Engineer: The target is a cupin domain-containing protein from the TACK group of archaea, and the binder is a nanobody. Both chains are numbered sequentially as shown. What surface does the nanobody cover?
Target: MWKIIRSRESNFESYGKGVAEIKRLMRQSSSEGRFEGLGLLKVPSNGIFPKHIHPEREEIYYVLSGSGILMIEDSEVNVSEGDAVYISGNVQHGLKNPSIKDLLVLYATAFK
Starting nanobody: QVQLVESGGGLVQAGGSLRLSCVVSGSSSRILSMGWYRQAPGKQRELVAAITDAGETKYVDSVKGRFTISKDNAKKTVYLQMNSLKPEDTADYFCNLLIVSPDDGRVWGQGTQVTVSS

Analyst: It covers a patch of strands and loops with mixed chemistry. Asn46 offers polar groups beside greasy Ile48 and Pro50. Ile69 and Pro98 add more greasy surface, and Ile100 sits in a loop next to the acid Asp102. Lys17, Lys51 and Lys96 bring positive charge, while Asp74 and Glu76 bring negative charge. All of this is computed, not measured: the structures are models, and each shift in binding reflects how favorably a structure prediction model judges that variant's interface.

Engineer: The first candidate changes CDR3 of the starting design, our first parent. In which direction does D104N shift affinity for the target?

Analyst: Upward; predicted affinity rises, and D104N joins the parent. Asp104 packs on the target's Ile48 and Pro50, its side chain hydrogen-bonds to the backbone of Lys51, and its own backbone bonds to Lys96. Asn104 keeps every one of these contacts without the negative charge. Meanwhile the neighboring Asp103 gains a salt bridge with Lys51, which may account for the improvement.

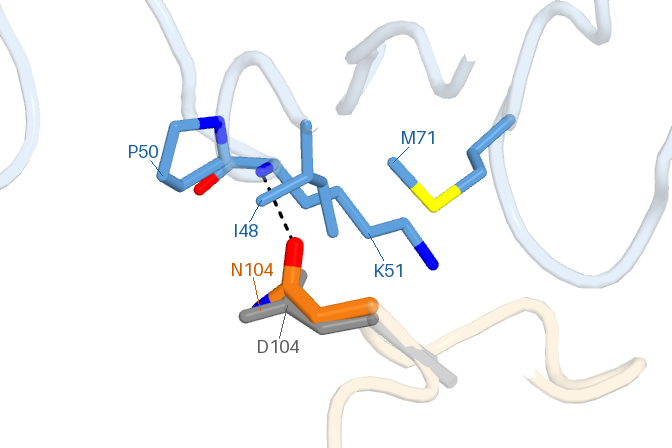
D104N in close-up, with the old side chain gray, the new one orange, and target residues Ile48, Pro50, Lys51 and Met71 blue. Each close-up shows one of several predicted models, with close polar atoms joined by dashes; the text goes by what most predictions agree on, which may be fewer bonds.

Engineer: Next is a CDR1 substitution, S33G. Is it deleterious to binding?

Analyst: Yes, strongly so by prediction, and the parent stays as it is. Ser33 hydrogen-bonds to the target's Asn46 and packs on its Pro98. Gly33 has no side chain to do either, and only grazes Asn46. The binder's Asn96 picks up a hydrogen bond to Asn46, but that apparently doesn't make up for the loss.

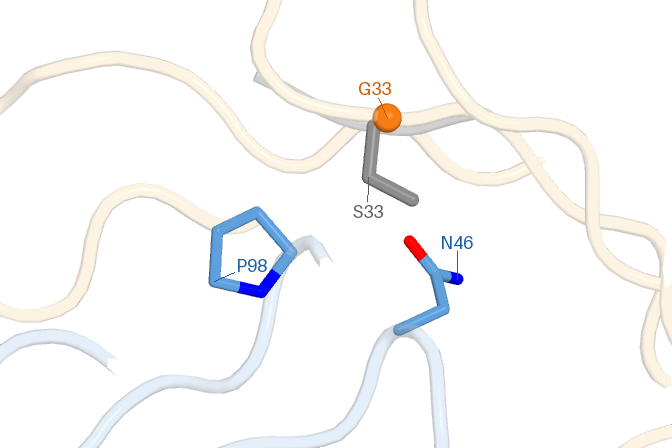
S33G in close-up, with target residues Asn46 and Pro98.

Engineer: Back to CDR3. How would you rate S101N as a modification?

Analyst: Neutral, most likely; the parent is kept. Ser101 reaches the target through its backbone, with hydrogen bonds to Glu76 and Lys96, and Asn101 keeps both. That may be why a different polar side chain matters little here. In this model, though, Asn104 loses its packing on Ile48 and its bonds to Lys51 and Lys96, and the contacts don't explain why the prediction holds steady regardless.

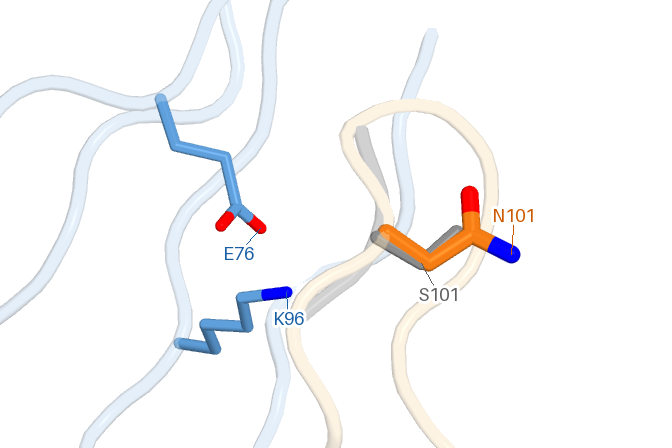
S101N in close-up, with target residues Glu76 and Lys96.

Engineer: In CDR2, is the T52H variant likely to gain or lose affinity?

Analyst: Likely to lose it, and by a wide margin, so the parent is unchanged. Thr52 packs on the target's Ser99 and Ile100. The model can't place His52 with any confidence. Histidine is much bulkier than threonine, and the site may not have room for it.

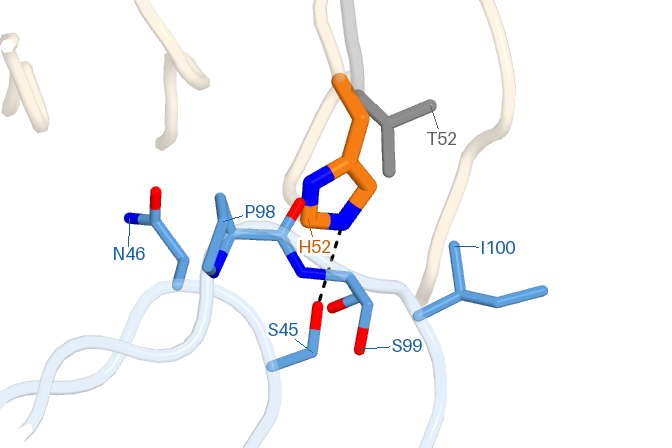
T52H in close-up, with target residues Ser45, Asn46, Pro98, Ser99 and Ile100.

Engineer: This candidate pairs S33T in CDR1 with D103G in CDR3. Which way does affinity move?

Analyst: Downward, with a large predicted drop; the parent stands. Thr33 looks sound, since it keeps the hydrogen bond to Asn46 and packs on both Asn46 and Pro98. Gly103 has no charge, so the salt bridge from Asp103 to the target's Lys51 is gone. Thr52 also stops packing on Ile100, and the backbone bonds of Ser101 disappear. Suspicion falls on D103G, but the pair doesn't separate the two effects.

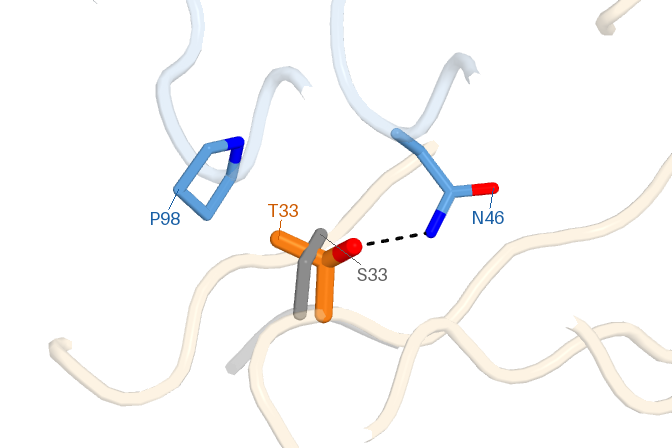
S33T in close-up, with target residues Asn46 and Pro98.

Engineer: Two more CDR3 substitutions arrive together, I99P and S101D. Are they deleterious?

Analyst: Yes, severely, according to the prediction, and neither is carried forward. Ile99 uses its backbone to bond to the target's Lys96, and Ser101 uses its backbone to bond to Glu76 and Lys96. Neither Pro99 nor Asp101 has a trustworthy placement. Rigid proline may disturb a stretch that works through its backbone, though the share of each substitution is unknown.

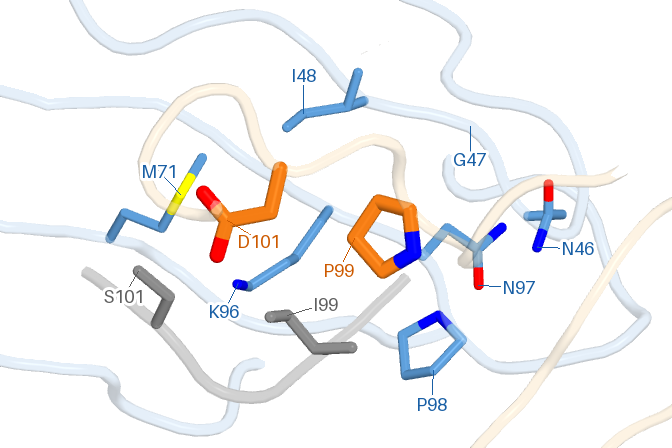
I99P and S101D laid onto the earlier design's pose, with target residues Asn46, Gly47, Ile48, Met71, Lys96, Asn97 and Pro98.

Engineer: How do you rate K58Y in CDR2 combined with N104W in CDR3?

Analyst: Harmful, most likely, and heavily so; the parent remains. Lys58 packs on the target's Ile100 and forms a salt bridge with Asp102. Tyr58 still packs on Ile100, and adds Ser45, but an uncharged ring can't replace the salt bridge. Trp104 finds no lasting contact, so everything Asn104 does with Ile48, Pro50, Lys51 and Lys96 is lost. Either change could be to blame.

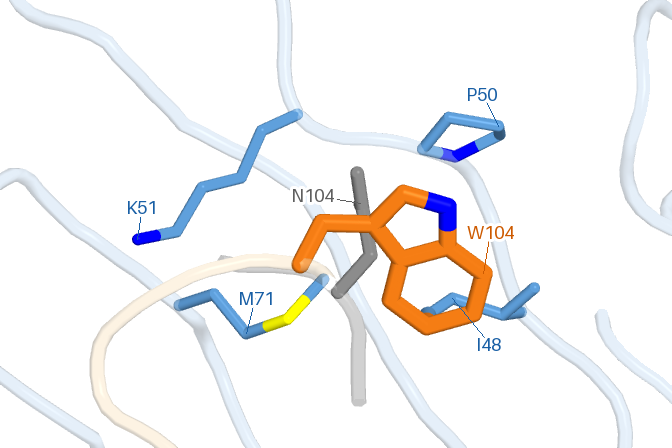
N104W in close-up, with target residues Ile48, Pro50, Lys51 and Met71.

Engineer: L32P is a single substitution in CDR1. Gain or loss of affinity?

Analyst: A loss is likely, and a large one, so Leu32 stays in the parent. It packs on the target's Ile69 and on Lys96. Pro32 is also greasy, yet the model has no reliable position for it. Proline's smaller, rigid ring may not fill the space that leucine does.

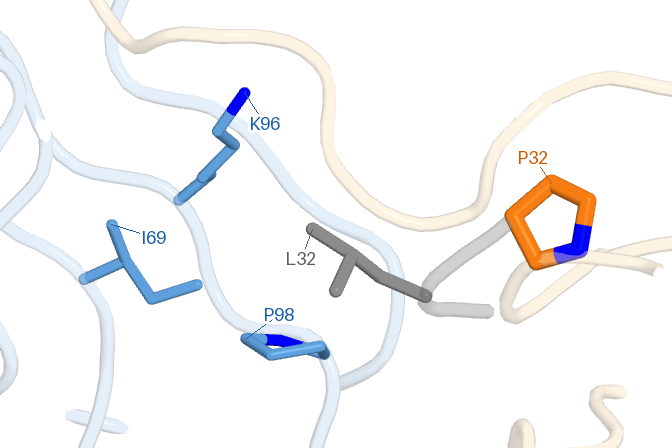
L32P laid onto the earlier design's pose, with target residues Ile69, Lys96 and Pro98.

Engineer: L98H and N104S both fall in CDR3. In which direction do they push affinity?

Analyst: Downward, and far, by prediction; the parent is retained. Leu98 packs on the target's Asn46, Lys96 and Pro98, while Asn104 holds its contacts with Ile48, Pro50, Lys51 and Lys96. Neither His98 nor Ser104 settles into a dependable position. Histidine is more polar than leucine, which may suit this packing poorly, but the candidate can't say which substitution costs more.

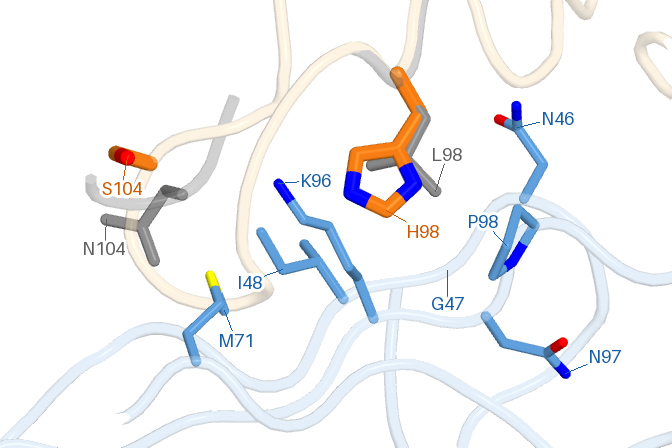
L98H and N104S laid onto the earlier design's pose, with target residues Asn46, Gly47, Ile48, Met71, Lys96, Asn97 and Pro98.

Engineer: Is the pair L32E in CDR1 and S101Q in CDR3 deleterious?

Analyst: Yes, with a large predicted loss, and the parent doesn't change. Leu32's packing on Ile69 and Lys96 and Ser101's backbone bonds to Glu76 and Lys96 have no confident counterpart in the variant. A charged Glu32 is a poor match for greasy Ile69, so it is the likelier culprit, especially as S101N alone was neutral. Gln101 is longer than Asn101, however, and isn't cleared.

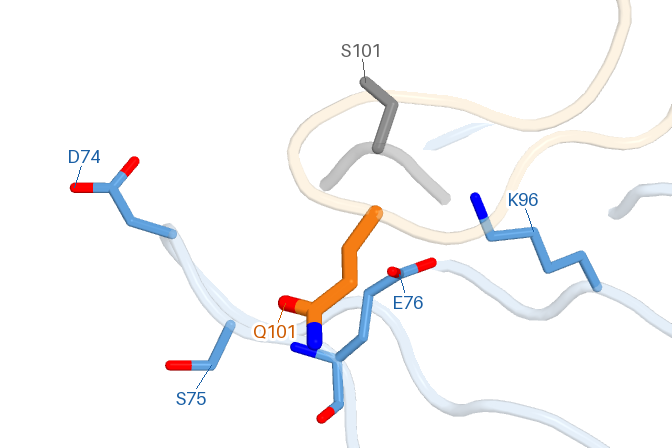
S101Q in close-up, laid onto the earlier design's pose, with target residues Asp74, Ser75, Glu76 and Lys96.

Engineer: Now L98Y in CDR3, on its own. Your rating?

Analyst: Harmful, most likely, and by a large amount; Leu98 stays in the parent. This time the effect belongs to one position. Leu98 packs on the target's Asn46, Lys96 and Pro98, and the model can't settle where Tyr98 goes. Tyrosine is larger and carries a polar hydroxyl, so it may simply not fit where leucine does.

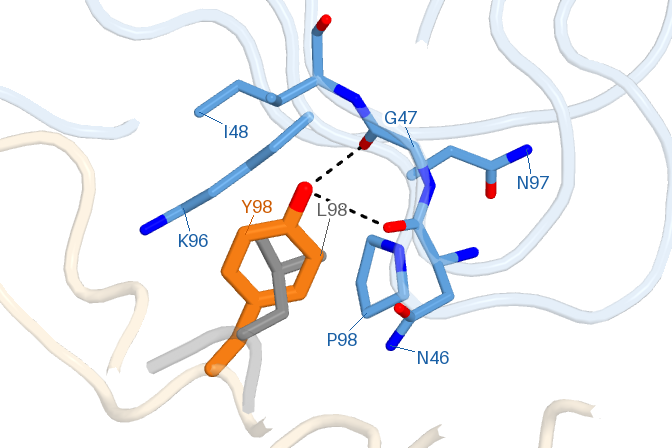
L98Y in close-up, with target residues Asn46, Gly47, Ile48, Lys96, Asn97 and Pro98.

Engineer: The same L98Y comes back with L32G in CDR1. Does this variant gain or lose?

Analyst: It likely loses much of its affinity, and the parent holds. Neither Gly32 nor Tyr98 is placed with confidence. Glycine has no side chain to pack on the target's Ile69 and Lys96 as Leu32 does. Still, L98Y is already predicted to be very costly alone, so this candidate says little about L32G.

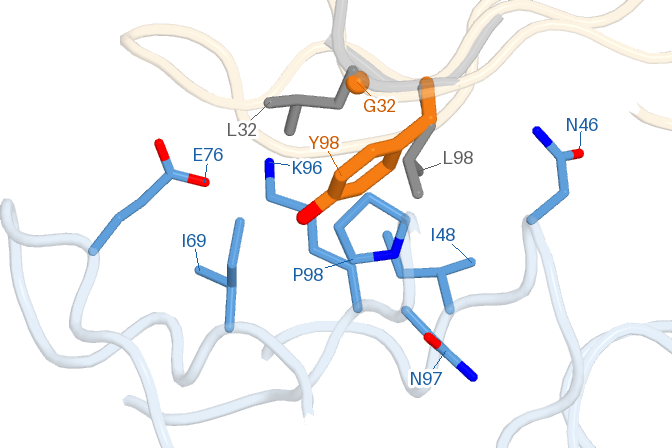
L32G and L98Y laid onto the earlier design's pose, with target residues Asn46, Ile48, Ile69, Glu76, Lys96, Asn97 and Pro98.

Engineer: N104H tests CDR3 position 104 by itself. Which direction?

Analyst: Downward; predicted affinity drops, though less drastically than for L98Y, and Asn104 is kept. His104 makes no lasting contact, giving up the packing on Ile48 and Pro50 and the bonds to Lys51 and Lys96. Leu98 gains packing on the target's Asn97, which seems too little to compensate. Histidine's bulkier ring may not fit where asparagine does.

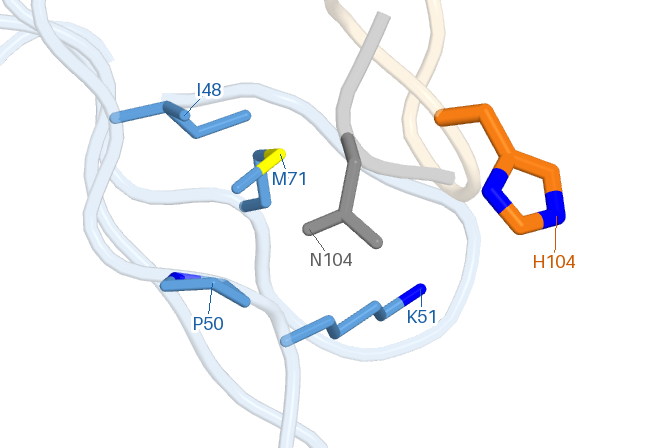
N104H in close-up, with target residues Ile48, Pro50, Lys51 and Met71.

Engineer: L32I and G35D are both in CDR1. Deleterious?

Analyst: Yes, and strongly, by prediction; the parent is unchanged. Leu32 packs on the target's Ile69 and Lys96, while Gly35 only brushes Asn46. Neither Ile32 nor Asp35 gets a confident position. Ile32 is a mild change of shape, whereas Asp35 brings both bulk and charge to a spot that had neither. That makes G35D the natural suspect, but nothing here isolates it.

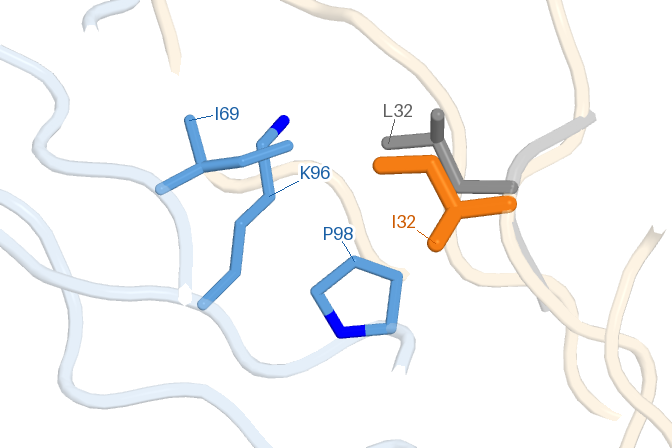
L32I in close-up, laid onto the earlier design's pose, with target residues Ile69, Lys96 and Pro98.

Engineer: Next, D53S in CDR2 with R106T in CDR3. How do they rate?

Analyst: Beneficial, most likely, and both enter the parent. Position 53 has no steady target contact before or after. Arg106 packs on Val19 and Ile48 and hydrogen-bonds to Asn46, including its backbone; Thr106 keeps only the packing on Ile48. Elsewhere, Met34's backbone bonds to Asn46, Arg45 packs on Lys17 and Ala50 packs on Ser45, while Leu32 lets go of Ile69. The smaller Thr106 may allow this rearrangement, but the gain belongs to the pair.

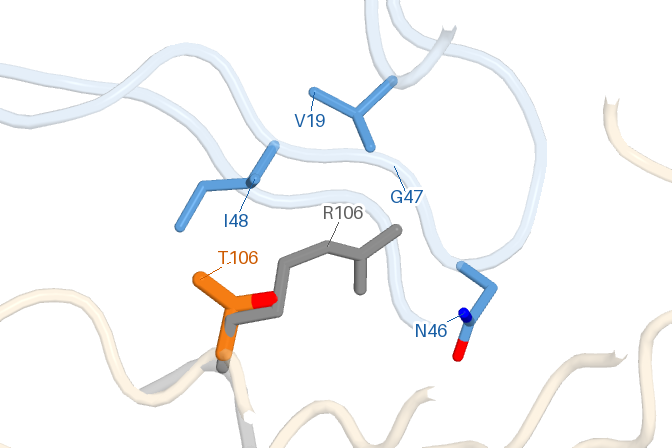
R106T in close-up, with target residues Val19, Asn46, Gly47 and Ile48.

Engineer: On that new parent, L98M and S101A in CDR3. Gain or loss?

Analyst: A loss is likely, of moderate size, so neither is kept. Leu98 now packs on the target's Asn46, Ile48, Lys96 and Pro98. Met98 holds most of that and adds Asn97, but loses Ile48. Ala101 grazes Glu76 and Lys96 just as Ser101 does, and Gln44 gains a hydrogen bond to Ser14. The lost packing on Ile48 may matter, though the contacts give no clear explanation.

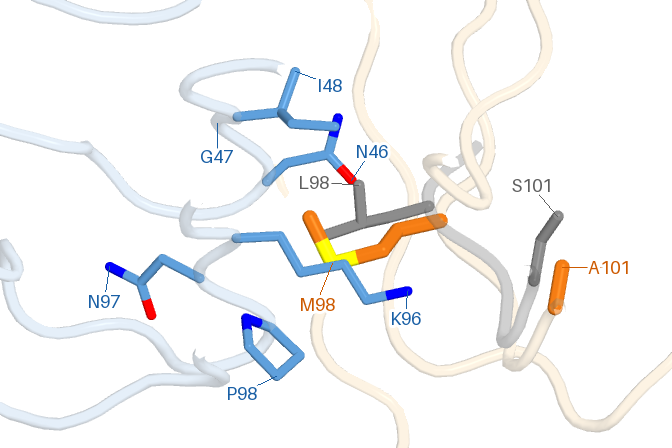
L98M and S101A in close-up, with target residues Asn46, Gly47, Ile48, Lys96, Asn97 and Pro98.

Engineer: And L98T with S101Y, in the same two places?

Analyst: Affinity likely goes down, and steeply; the parent stays put. Neither Thr98 nor Tyr101 is positioned with any certainty. Thr98 is shorter and more polar than leucine, so it probably packs less well on Asn46, Ile48, Lys96 and Pro98. Tyr101 puts a large ring where Ser101 only grazes the target, and its part in the loss can't be separated.

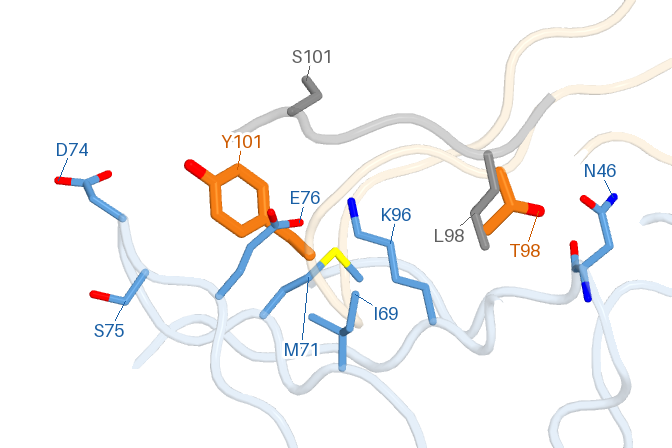
L98T and S101Y laid onto the earlier design's pose, with target residues Asn46, Ile69, Met71, Asp74, Ser75, Glu76 and Lys96.

Engineer: N96H, at the start of CDR3: is it deleterious?

Analyst: No; it is predicted to be advantageous, and it joins the parent. The binder's Asn96 makes a hydrogen bond to the target's Asn46. His96 keeps a bond to that residue and adds one from its side chain to the Asn46 backbone. Ser33 also gains a backbone bond to Asn46, while Met34 loses its own. The fuller grip on Asn46 is a plausible reason for the gain.

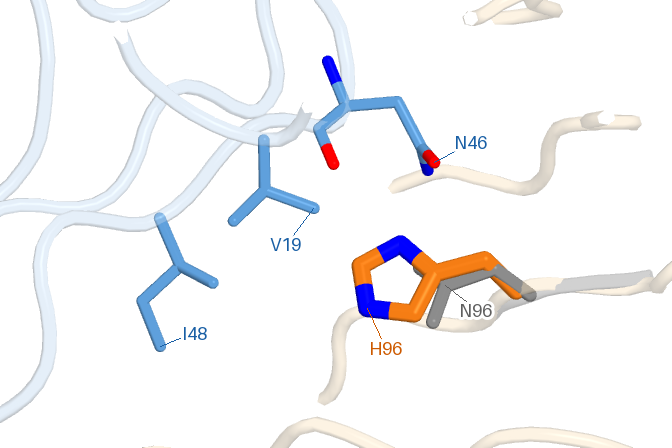
N96H in close-up, with target residues Val19, Asn46 and Ile48.

Engineer: Where does that leave the design?

Analyst: The N96H candidate is the overall best. It carries D53S, N96H, D104N and R106T, and its predicted binding is far better than the starting design's.
Final nanobody: QVQLVESGGGLVQAGGSLRLSCVVSGSSSRILSMGWYRQAPGKQRELVAAITSAGETKYVDSVKGRFTISKDNAKKTVYLQMNSLKPEDTADYFCHLLIVSPDNGTVWGQGTQVTVSS

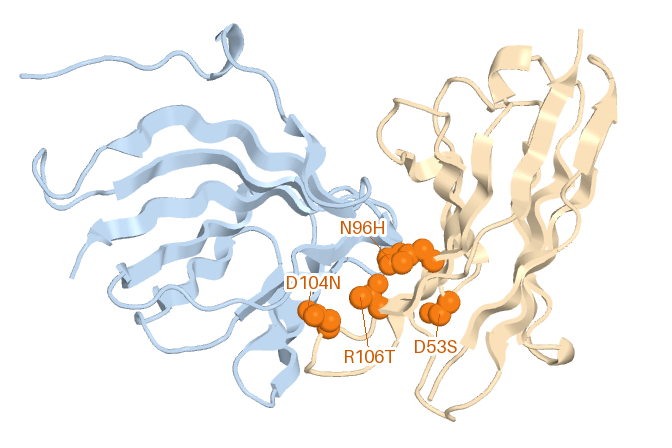
The whole final complex, with the target pale blue, the binder pale orange, and the side chains that differ from the start as orange spheres.

Engineer: What does this target want from a binder?

Analyst: The predictions favor small polar or hydrogen-bonding side chains around the target's Asn46: Ser33 and His96, with framework Tyr37 bonding there too. Removing the side chain at 33 is costly; Thr33 keeps the contacts but is tested only in a losing pair.

Position 98 favors leucine. Tyrosine fails there alone, and histidine, methionine and threonine all appear in losing pairs. Leucine is also the safe choice at 32, where proline fails alone, although its packing on Ile69 is absent from the final model.

At 104, asparagine is preferred over aspartate and histidine, and tryptophan and serine occur only in losing pairs. Thr52 suits the surface at Ser99 and Ile100, where histidine does badly. Charge should match the target's: Asp103 faces Lys51 and Lys58 faces Asp102, though each was removed only alongside another change.

Positions 99 and 101 work through their backbones. Asparagine is tolerated at 101, but other replacements there were tried only in losing pairs, as was proline at 99. Thr106 looks better than arginine, with the caveat that it came with D53S. What to avoid, then, is bulk at 52 and 104, lost packing at 98, and a bare glycine at 33. Whether the nanobody really binds remains to be tested.